Designing a minibinder against Spore-associated protein A

The target is Spore-associated protein A from Actinoplanes.

Target sequence: MAAAAAIATVVVDVAPASAGAYGCAGVAVDSDTITRGGRTLGWLTFYWDSASGDNCAVMVKNGDVLPGRVPMQVAIHQAEAPYRTVQDPGNYTWYAGPVKVDGRNKCVWANGHIDGVGGVIDDHCG

Starting binder sequence: MTAVEQINAWFEEGKKAKDLKAALKLLERTVNAYLYEVTPNLSDEEIDEAYHAFYKGHKEFKKL

The predicted pose of the binder on its target:
Amino acid sequence: MAAAAAIATVVVDVAPASAGAYGCAGVAVDSDTITRGGRTLGWLTFYWDSASGDNCAVMVKNGDVLPGRVPMQVAIHQAEAPYRTVQDPGNYTWYAGPVKVDGRNKCVWANGHIDGVGGVIDDHCG
Amino acid sequence: MTAVEQINAWFEEGKKAKDLKAALKLLERTVNAYLYEVTPNLSDEEIDEAYHAFYKGHKEFKKL
Repeated sequence: MAAAAAIATVVVDVAPASAGAYGCAGVAVDSDTITRGGRTLGWLTFYWDSASGDNCAVMVKNGDVLPGRVPMQVAIHQAEAPYRTVQDPGNYTWYAGPVKVDGRNKCVWANGHIDGVGGVIDDHCG
Repeated sequence: MTAVEQINAWFEEGKKAKDLKAALKLLERTVNAYLYEVTPNLSDEEIDEAYHAFYKGHKEFKKL
């Protein structure tokens, strides 16, 4: 199992629960793999932390495909009023985020992009 | 045109596509890039409304 960096060594197939990463606590509950032309640009990963009640998201760059600093963004949103949004747009070498909002008894979704290619995490209501 | 109006217009245009799965992926790319460029110049309320439009448009499009 090859890994490009400590972050990139996180295997999608993790058992037991995926541990938090890049400042996100809890467990990974969804992800969107961002691809262009059959190559993976990055991973948008969405977390739930039962201890804090937070949902958290991070966009991690695949440095093997996208070396250096590239435009990246991750954002997380409460889907219903009051529509709390937290975002982290920038030009990054490794990852964007973490971004967090209260997810207890709320529908929360996330989105982001990396090098002009976007992705979405469908809402998780809980 | 407001961010909300622009996002809604893109989702409506996308509904005309022959390949709706491809259209949705293009919409995700287009709206994400747009919001990255414009949100630094929007108020918090405008940002919230724009992301809500994205959420609703995306959710409704997936049902097609």

All structures and binding effects described here are inferred by computation rather than observed.

Q: In its second helix, the binder's Asn32 hydrogen-bonds to the target's Asn111 and the backbone of Gly112 and Gly119, and rests against Gly112 and Gly118. What follows from editing Asn32 to Asp?

A: The variant ranks lower than the starting design, which remains the parent sequence. It cannot be placed reliably on the target. Aspartate cannot donate hydrogen bonds as asparagine does, and its charge probably sits poorly near backbone carbonyls.

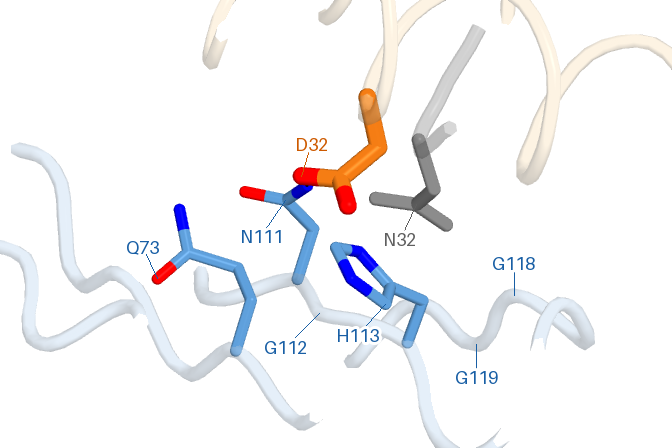
Asn32 to Asp, with the old side chain gray, the new one orange, and target residues including Asn111, Gly112 and Gly119 blue. In every panel, a dashed line is a polar contact in that particular model; a bond that most other predictions lack is treated as absent in the text.

Q: On the same helix, Glu28 touches the target's Val120 and lies near the like charge of the target's Asp32. How does Glu28 to Lys fare?

A: Predicted binding is weaker. Lysine forms a salt bridge with that aspartate and still touches Val120, but the binder's Asn32 loses its bond to the target's Gly119. An exposed salt bridge may be worth too little to offset the disturbance.

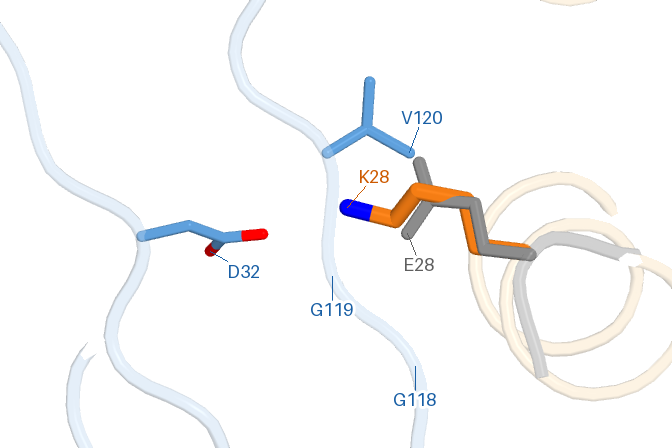
Glu28 to Lys beside the target's Asp32 and Val120.

Q: What about Asn32 to Ser, shortening the side chain that bonds to the target's Asn111, Gly112 and Gly119?

A: The modelled interface improves, and this variant becomes the parent sequence. Serine gives up those bonds and lies against the target's His113. The binder's Tyr36 leaves the target's Pro71 but gains contacts with Gly90 and Asn91, while the binder's Thr39 settles against the target's Gln87. A smaller residue probably lets the helix seat better.

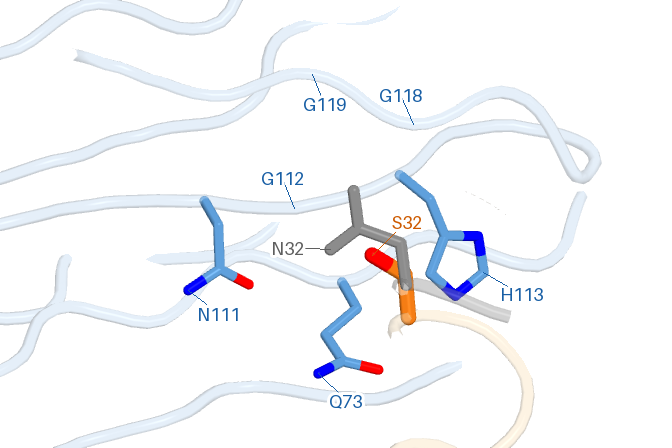
Asn32 to Ser near the target's Asn111, Gly112, His113 and Gly119.

Q: In the binder's third helix, Phe54 lies against the target's Trp109 and Asn111. What does Phe54 to Asn do?

A: Predicted affinity is lower. Asparagine reaches only Trp109, and the binder's Tyr55 loses contact with the target's His77. A small polar group probably covers the tryptophan less well than a phenyl ring.

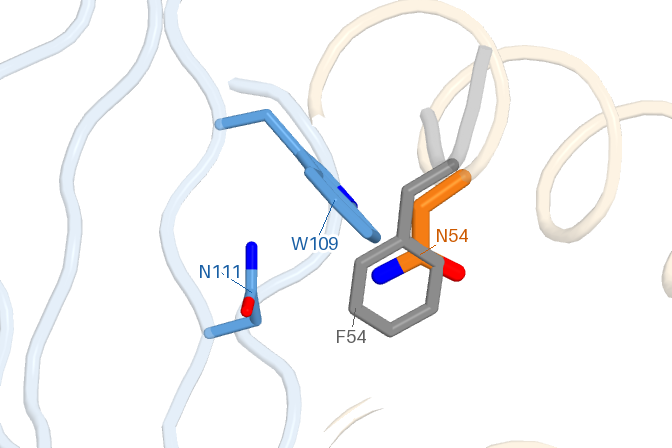
Phe54 to Asn beside the target's Trp109 and Asn111.

Q: And Phe54 to Ser, replacing the same ring against the target's Trp109 and Asn111?

A: This variant is inferior by the score. Serine touches only Trp109, and the binder's Asp48 and Tyr55 come away from the target's Tyr83 and His77, respectively. Removing the ring seems to loosen packing along the helix.

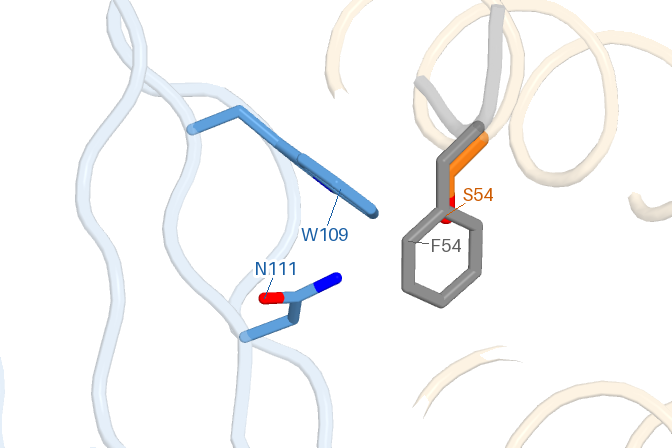
Phe54 to Ser beside the target's Trp109 and Asn111.

Q: Also in the third helix, Tyr51 hydrogen-bonds to the target's Gln73 and Gln87 and nestles against Ala75, His77, Thr85, Gln87 and Asn111. What is the effect of Tyr51 to Phe?

A: The modelled interface deteriorates. Phenylalanine keeps the packing but loses the bonds to both glutamines. Since the edit removes only the hydroxyl, that group likely helps anchor the ring on the target's strands.

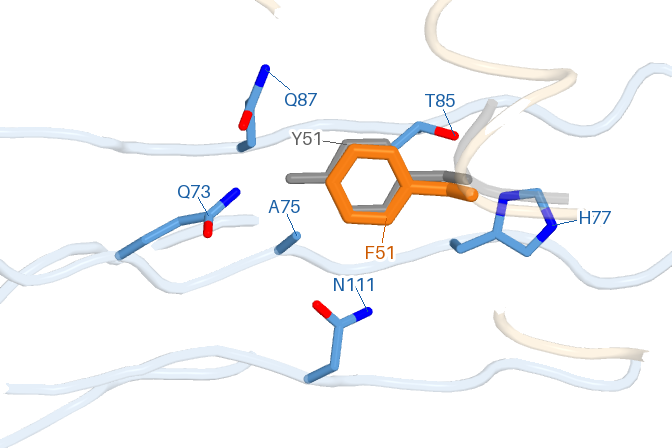
Tyr51 to Phe among the target's Gln73, His77, Thr85 and Gln87.

Q: How does Phe54 to Met compare, putting a flexible hydrophobic chain where the ring meets the target's Trp109 and Asn111?

A: It ranks lower. Methionine reaches both residues, although the binder's Tyr55 again loses the target's His77. Hydrophobicity alone appears insufficient, and a flat, rigid ring may suit this surface better.

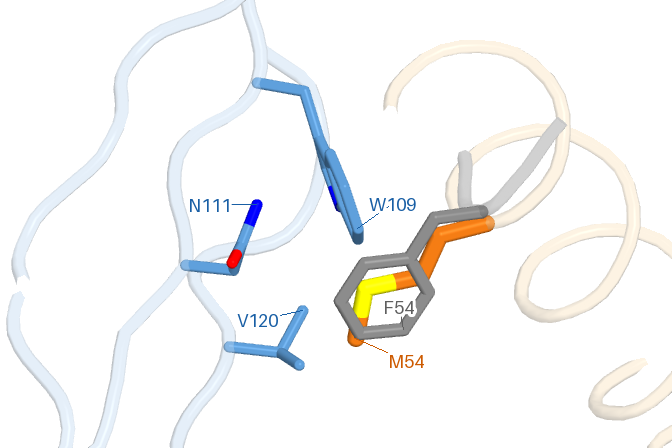
Phe54 to Met near the target's Trp109, Asn111 and Val120.

Q: Tyr51 both packs on the target's strands and bonds to its Gln73 and Gln87. What comes of Tyr51 to Arg?

A: Predicted binding is far weaker. Arginine bonds to both glutamines and to Asn111, and touches Ala75, His77 and Thr85, while the binder's Thr39 loses its packing against Gln87. These contacts hardly explain so large a drop. Partly burying a charge where a ring used to sit may be costly.

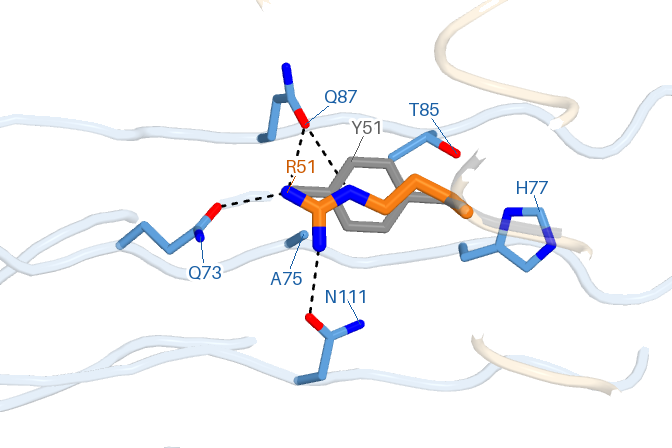
Tyr51 to Arg among the target's Gln73, His77, Gln87 and Asn111.

Q: In the parent sequence, Glu28 rests against the target's Val120. What happens with Glu28 to Trp?

A: The variant is far inferior by the score, and its position on the target is uncertain. A bulky indole might not fit here, though there is no dependable structure to show it.

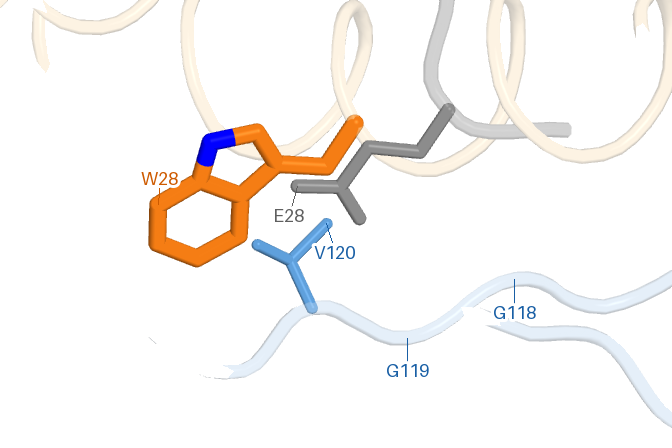
Glu28 to Trp near the target's Gly118, Gly119 and Val120.

Q: Asp48, early in the binder's third helix, touches the target's Tyr83 and hydrogen-bonds to the side chain and backbone of Thr85. How does Asp48 to Tyr fare?

A: Predicted affinity is about the same, and the parent sequence keeps aspartate. Tyrosine lies across the target's Tyr83, Arg84 and Thr85 without those bonds, and the binder's Tyr36 loses its bond to the target's Asn91. Added packing may roughly balance the lost polar contacts.

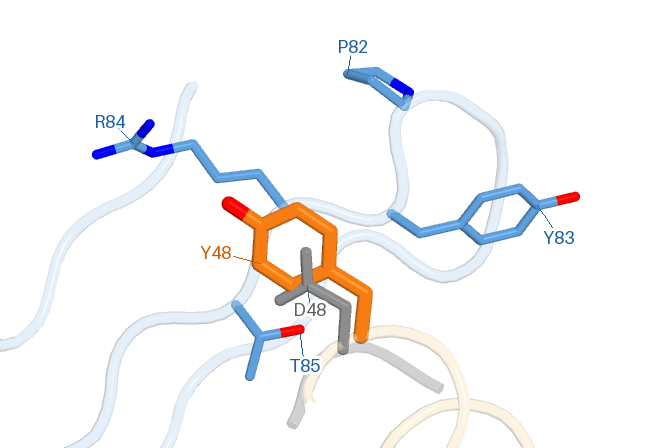
Asp48 to Tyr beside the target's Tyr83, Arg84 and Thr85.

Q: Tyr36, in the binder's second helix, contacts the target's Gln73, Pro89, Gly90 and His113. It hydrogen-bonds to Asn91 and the Gly90 backbone, and has a backbone bond with Gln73. What does Tyr36 to His do?

A: The modelled interface improves greatly, and this variant is the new parent sequence. Histidine loses Gln73 and Asn91, keeps the other contacts and adds a hydrogen bond to His113. The binder's Arg29 trades a bond to the target's Gly116 for packing against Val117. A compact polar ring probably fits well because it can bond to Gly90 and His113 at once.

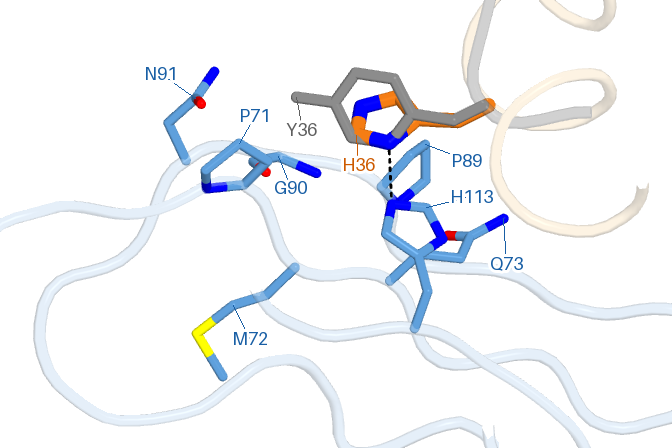
Tyr36 to His among the target's Gln73, Pro89, Gly90, Asn91 and His113.

Q: Tyr51 still spans the target's Ala75, His77, Thr85 and Asn111 and bonds to Gln73 and Gln87. What follows from Tyr51 to Thr?

A: Predicted affinity is lower. Threonine touches only His77 and Thr85, although the binder's Ser32 gains a bond to the target's Gly112 backbone. Threonine has a hydroxyl, but is apparently too short to bring it to the glutamines.

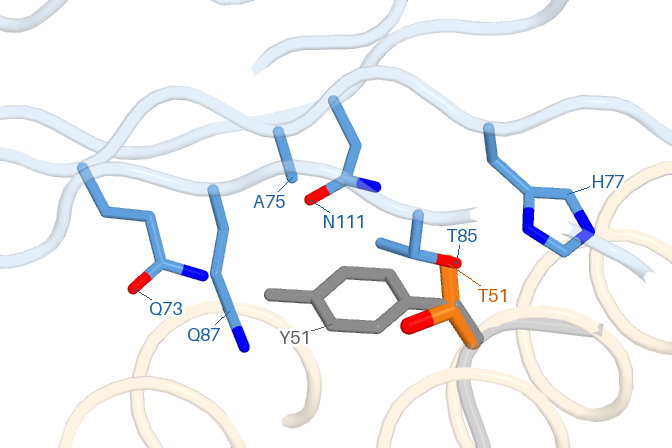
Tyr51 to Thr among the target's Gln73, His77, Thr85 and Gln87.

Q: And Tyr51 to Leu, at the same site between the target's Gln73, His77 and Gln87?

A: The variant ranks far lower, with no trustworthy binding arrangement. Leucine offers neither a flat ring nor a hydroxyl, which may account for a loss, but why it falls further than threonine is unclear.

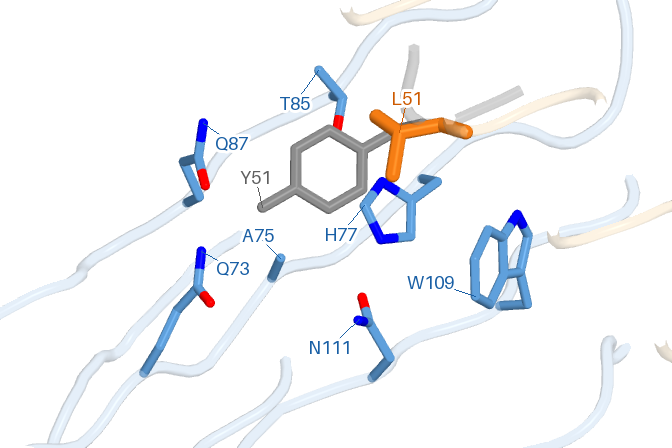
Tyr51 to Leu near the target's Gln73, His77, Gln87 and Trp109.

Q: With Ser32 and His36 in the binder, Glu28 touches the target's Gly118 and Val120. How does Glu28 to Lys fare in this setting?

A: Predicted binding is far weaker, and the complex cannot be modelled with confidence. The same edit costs more here than in the starting design. Glutamate may help position the helix, but its contacts do not reveal how.

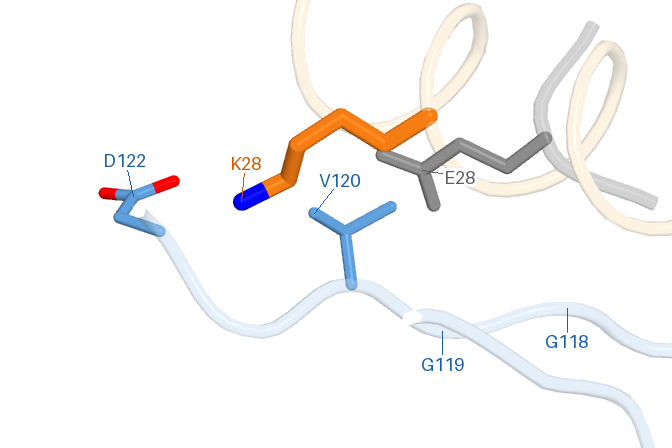
Glu28 to Lys near the target's Gly118, Val120 and Asp122.

Q: Phe54 continues to cover the target's Trp109 and Asn111. What is the effect of Phe54 to Glu?

A: The modelled interface deteriorates sharply, leaving no reliable placement for the binder. Besides removing the ring, the edit probably forces a charge to shed water against the tryptophan.

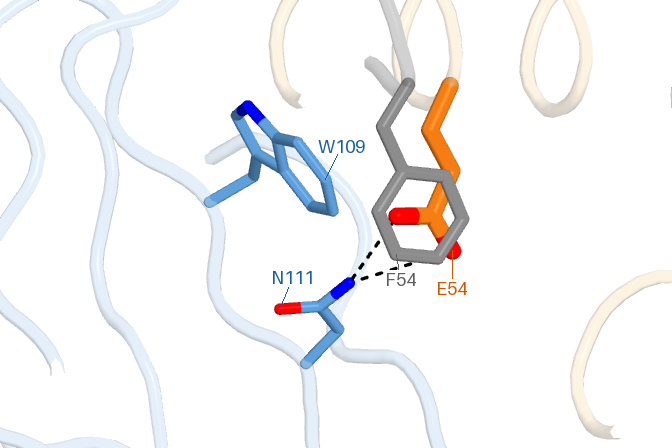
Phe54 to Glu beside the target's Trp109 and Asn111.

Q: The binder's His36 sits against the target's Pro89, Gly90 and His113 and hydrogen-bonds to the last two. What comes of His36 to Phe?

A: Predicted affinity is much lower. Phenylalanine keeps the packing and regains the Gln73 contacts that tyrosine had, but loses the bonds to Gly90 and His113. The binder's Ser32 also loses its bond to His113. This suggests that histidine's polar atoms matter more than a larger aromatic surface.

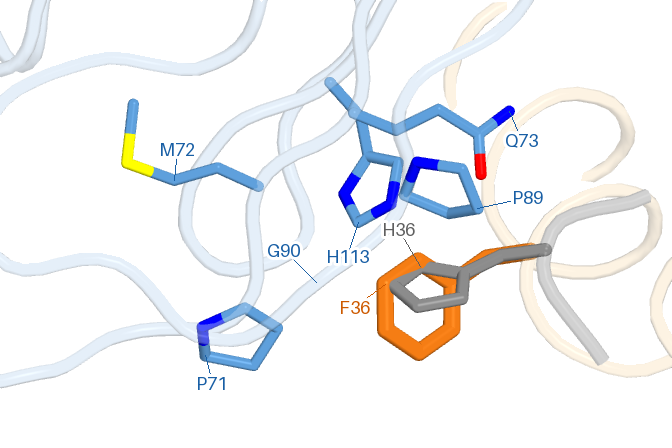
His36 to Phe among the target's Gln73, Pro89, Gly90 and His113.

Q: The binder's Ser32 now touches the target's Gly112 and His113 and hydrogen-bonds to His113. What does Ser32 to Ala do?

A: The result is inferior by the score. Alanine touches His113 without bonding to it, and the binder's Lys25 and Arg29 lose contacts with the target's Gly118 and Gly116, respectively. Small size seems to be only part of serine's advantage, with its hydroxyl contributing too.

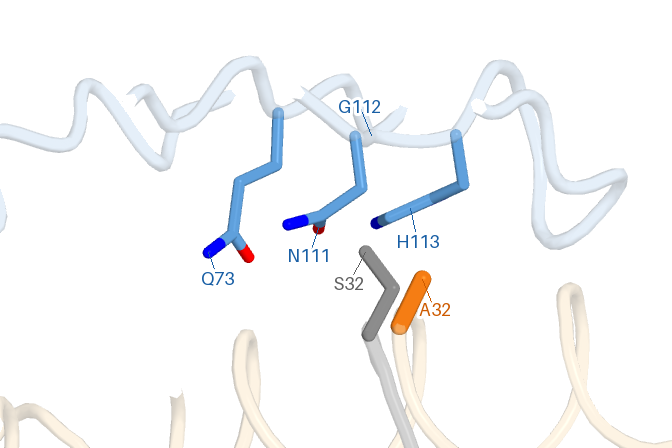
Ser32 to Ala beside the target's Gly112 and His113.

Q: Tyr55, in the binder's third helix, contacts the target's His77, Ala79, Trp109 and Asp123 and hydrogen-bonds to Asp123. What happens with Tyr55 to Ser?

A: The variant ranks lower. Serine touches only Trp109, and the binder's Ser32 and Tyr51 also lose contacts. Tyrosine's ring likely fills this space while carrying its hydroxyl out to Asp123.

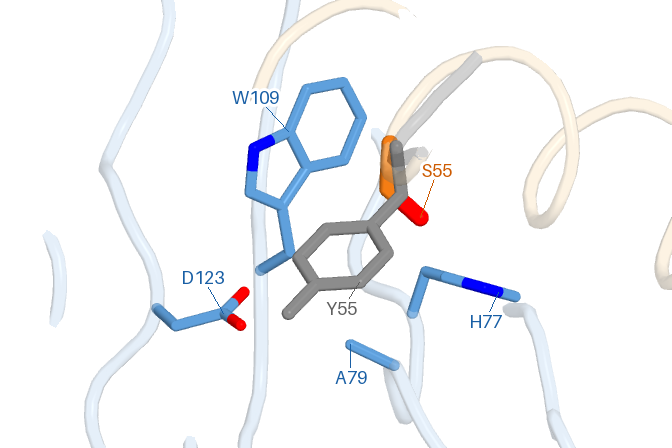
Tyr55 to Ser among the target's His77, Ala79, Trp109 and Asp123.

The best design carries Asn32 to Ser and Tyr36 to His. It ranks far higher than the starting design, and its interface is predicted with confidence.

Final binder sequence: MTAVEQINAWFEEGKKAKDLKAALKLLERTVSAYLHEVTPNLSDEEIDEAYHAFYKGHKEFKKL

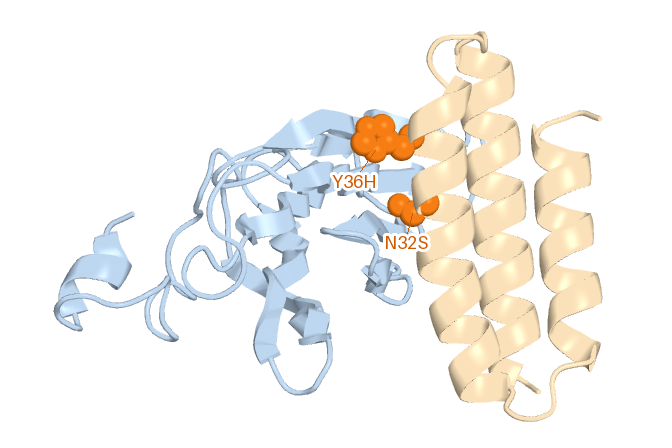
The final complex, with the target pale blue, the binder pale orange, and the side chains changed by Asn32 to Ser and Tyr36 to His as orange spheres.

On the binder's second helix, the predictions favor compact polar side chains around the target's His113: serine at position 32, and histidine at 36, which also bonds to the target's Gly90. Glutamate is preferred to lysine or tryptophan at 28, despite the nearby target aspartate in the starting model.

On the third helix, they favor aromatic rings: Tyr51 reaching the target's Gln73 and Gln87, Phe54 covering Trp109, and Tyr55 extending to Asp123. Binder position 48 accepts aspartate or tyrosine. The binder's Lys59 and Lys62 form modelled salt bridges with the target's Asp123 and Asp122, respectively, but their value is untested.

The predictions argue against shrinking those rings, placing the charges tried at binder positions 32, 51 and 54, or removing the hydrogen-bonding groups at 32, 36 and 51. A new salt bridge or extra hydrogen bond does not by itself make predicted binding stronger.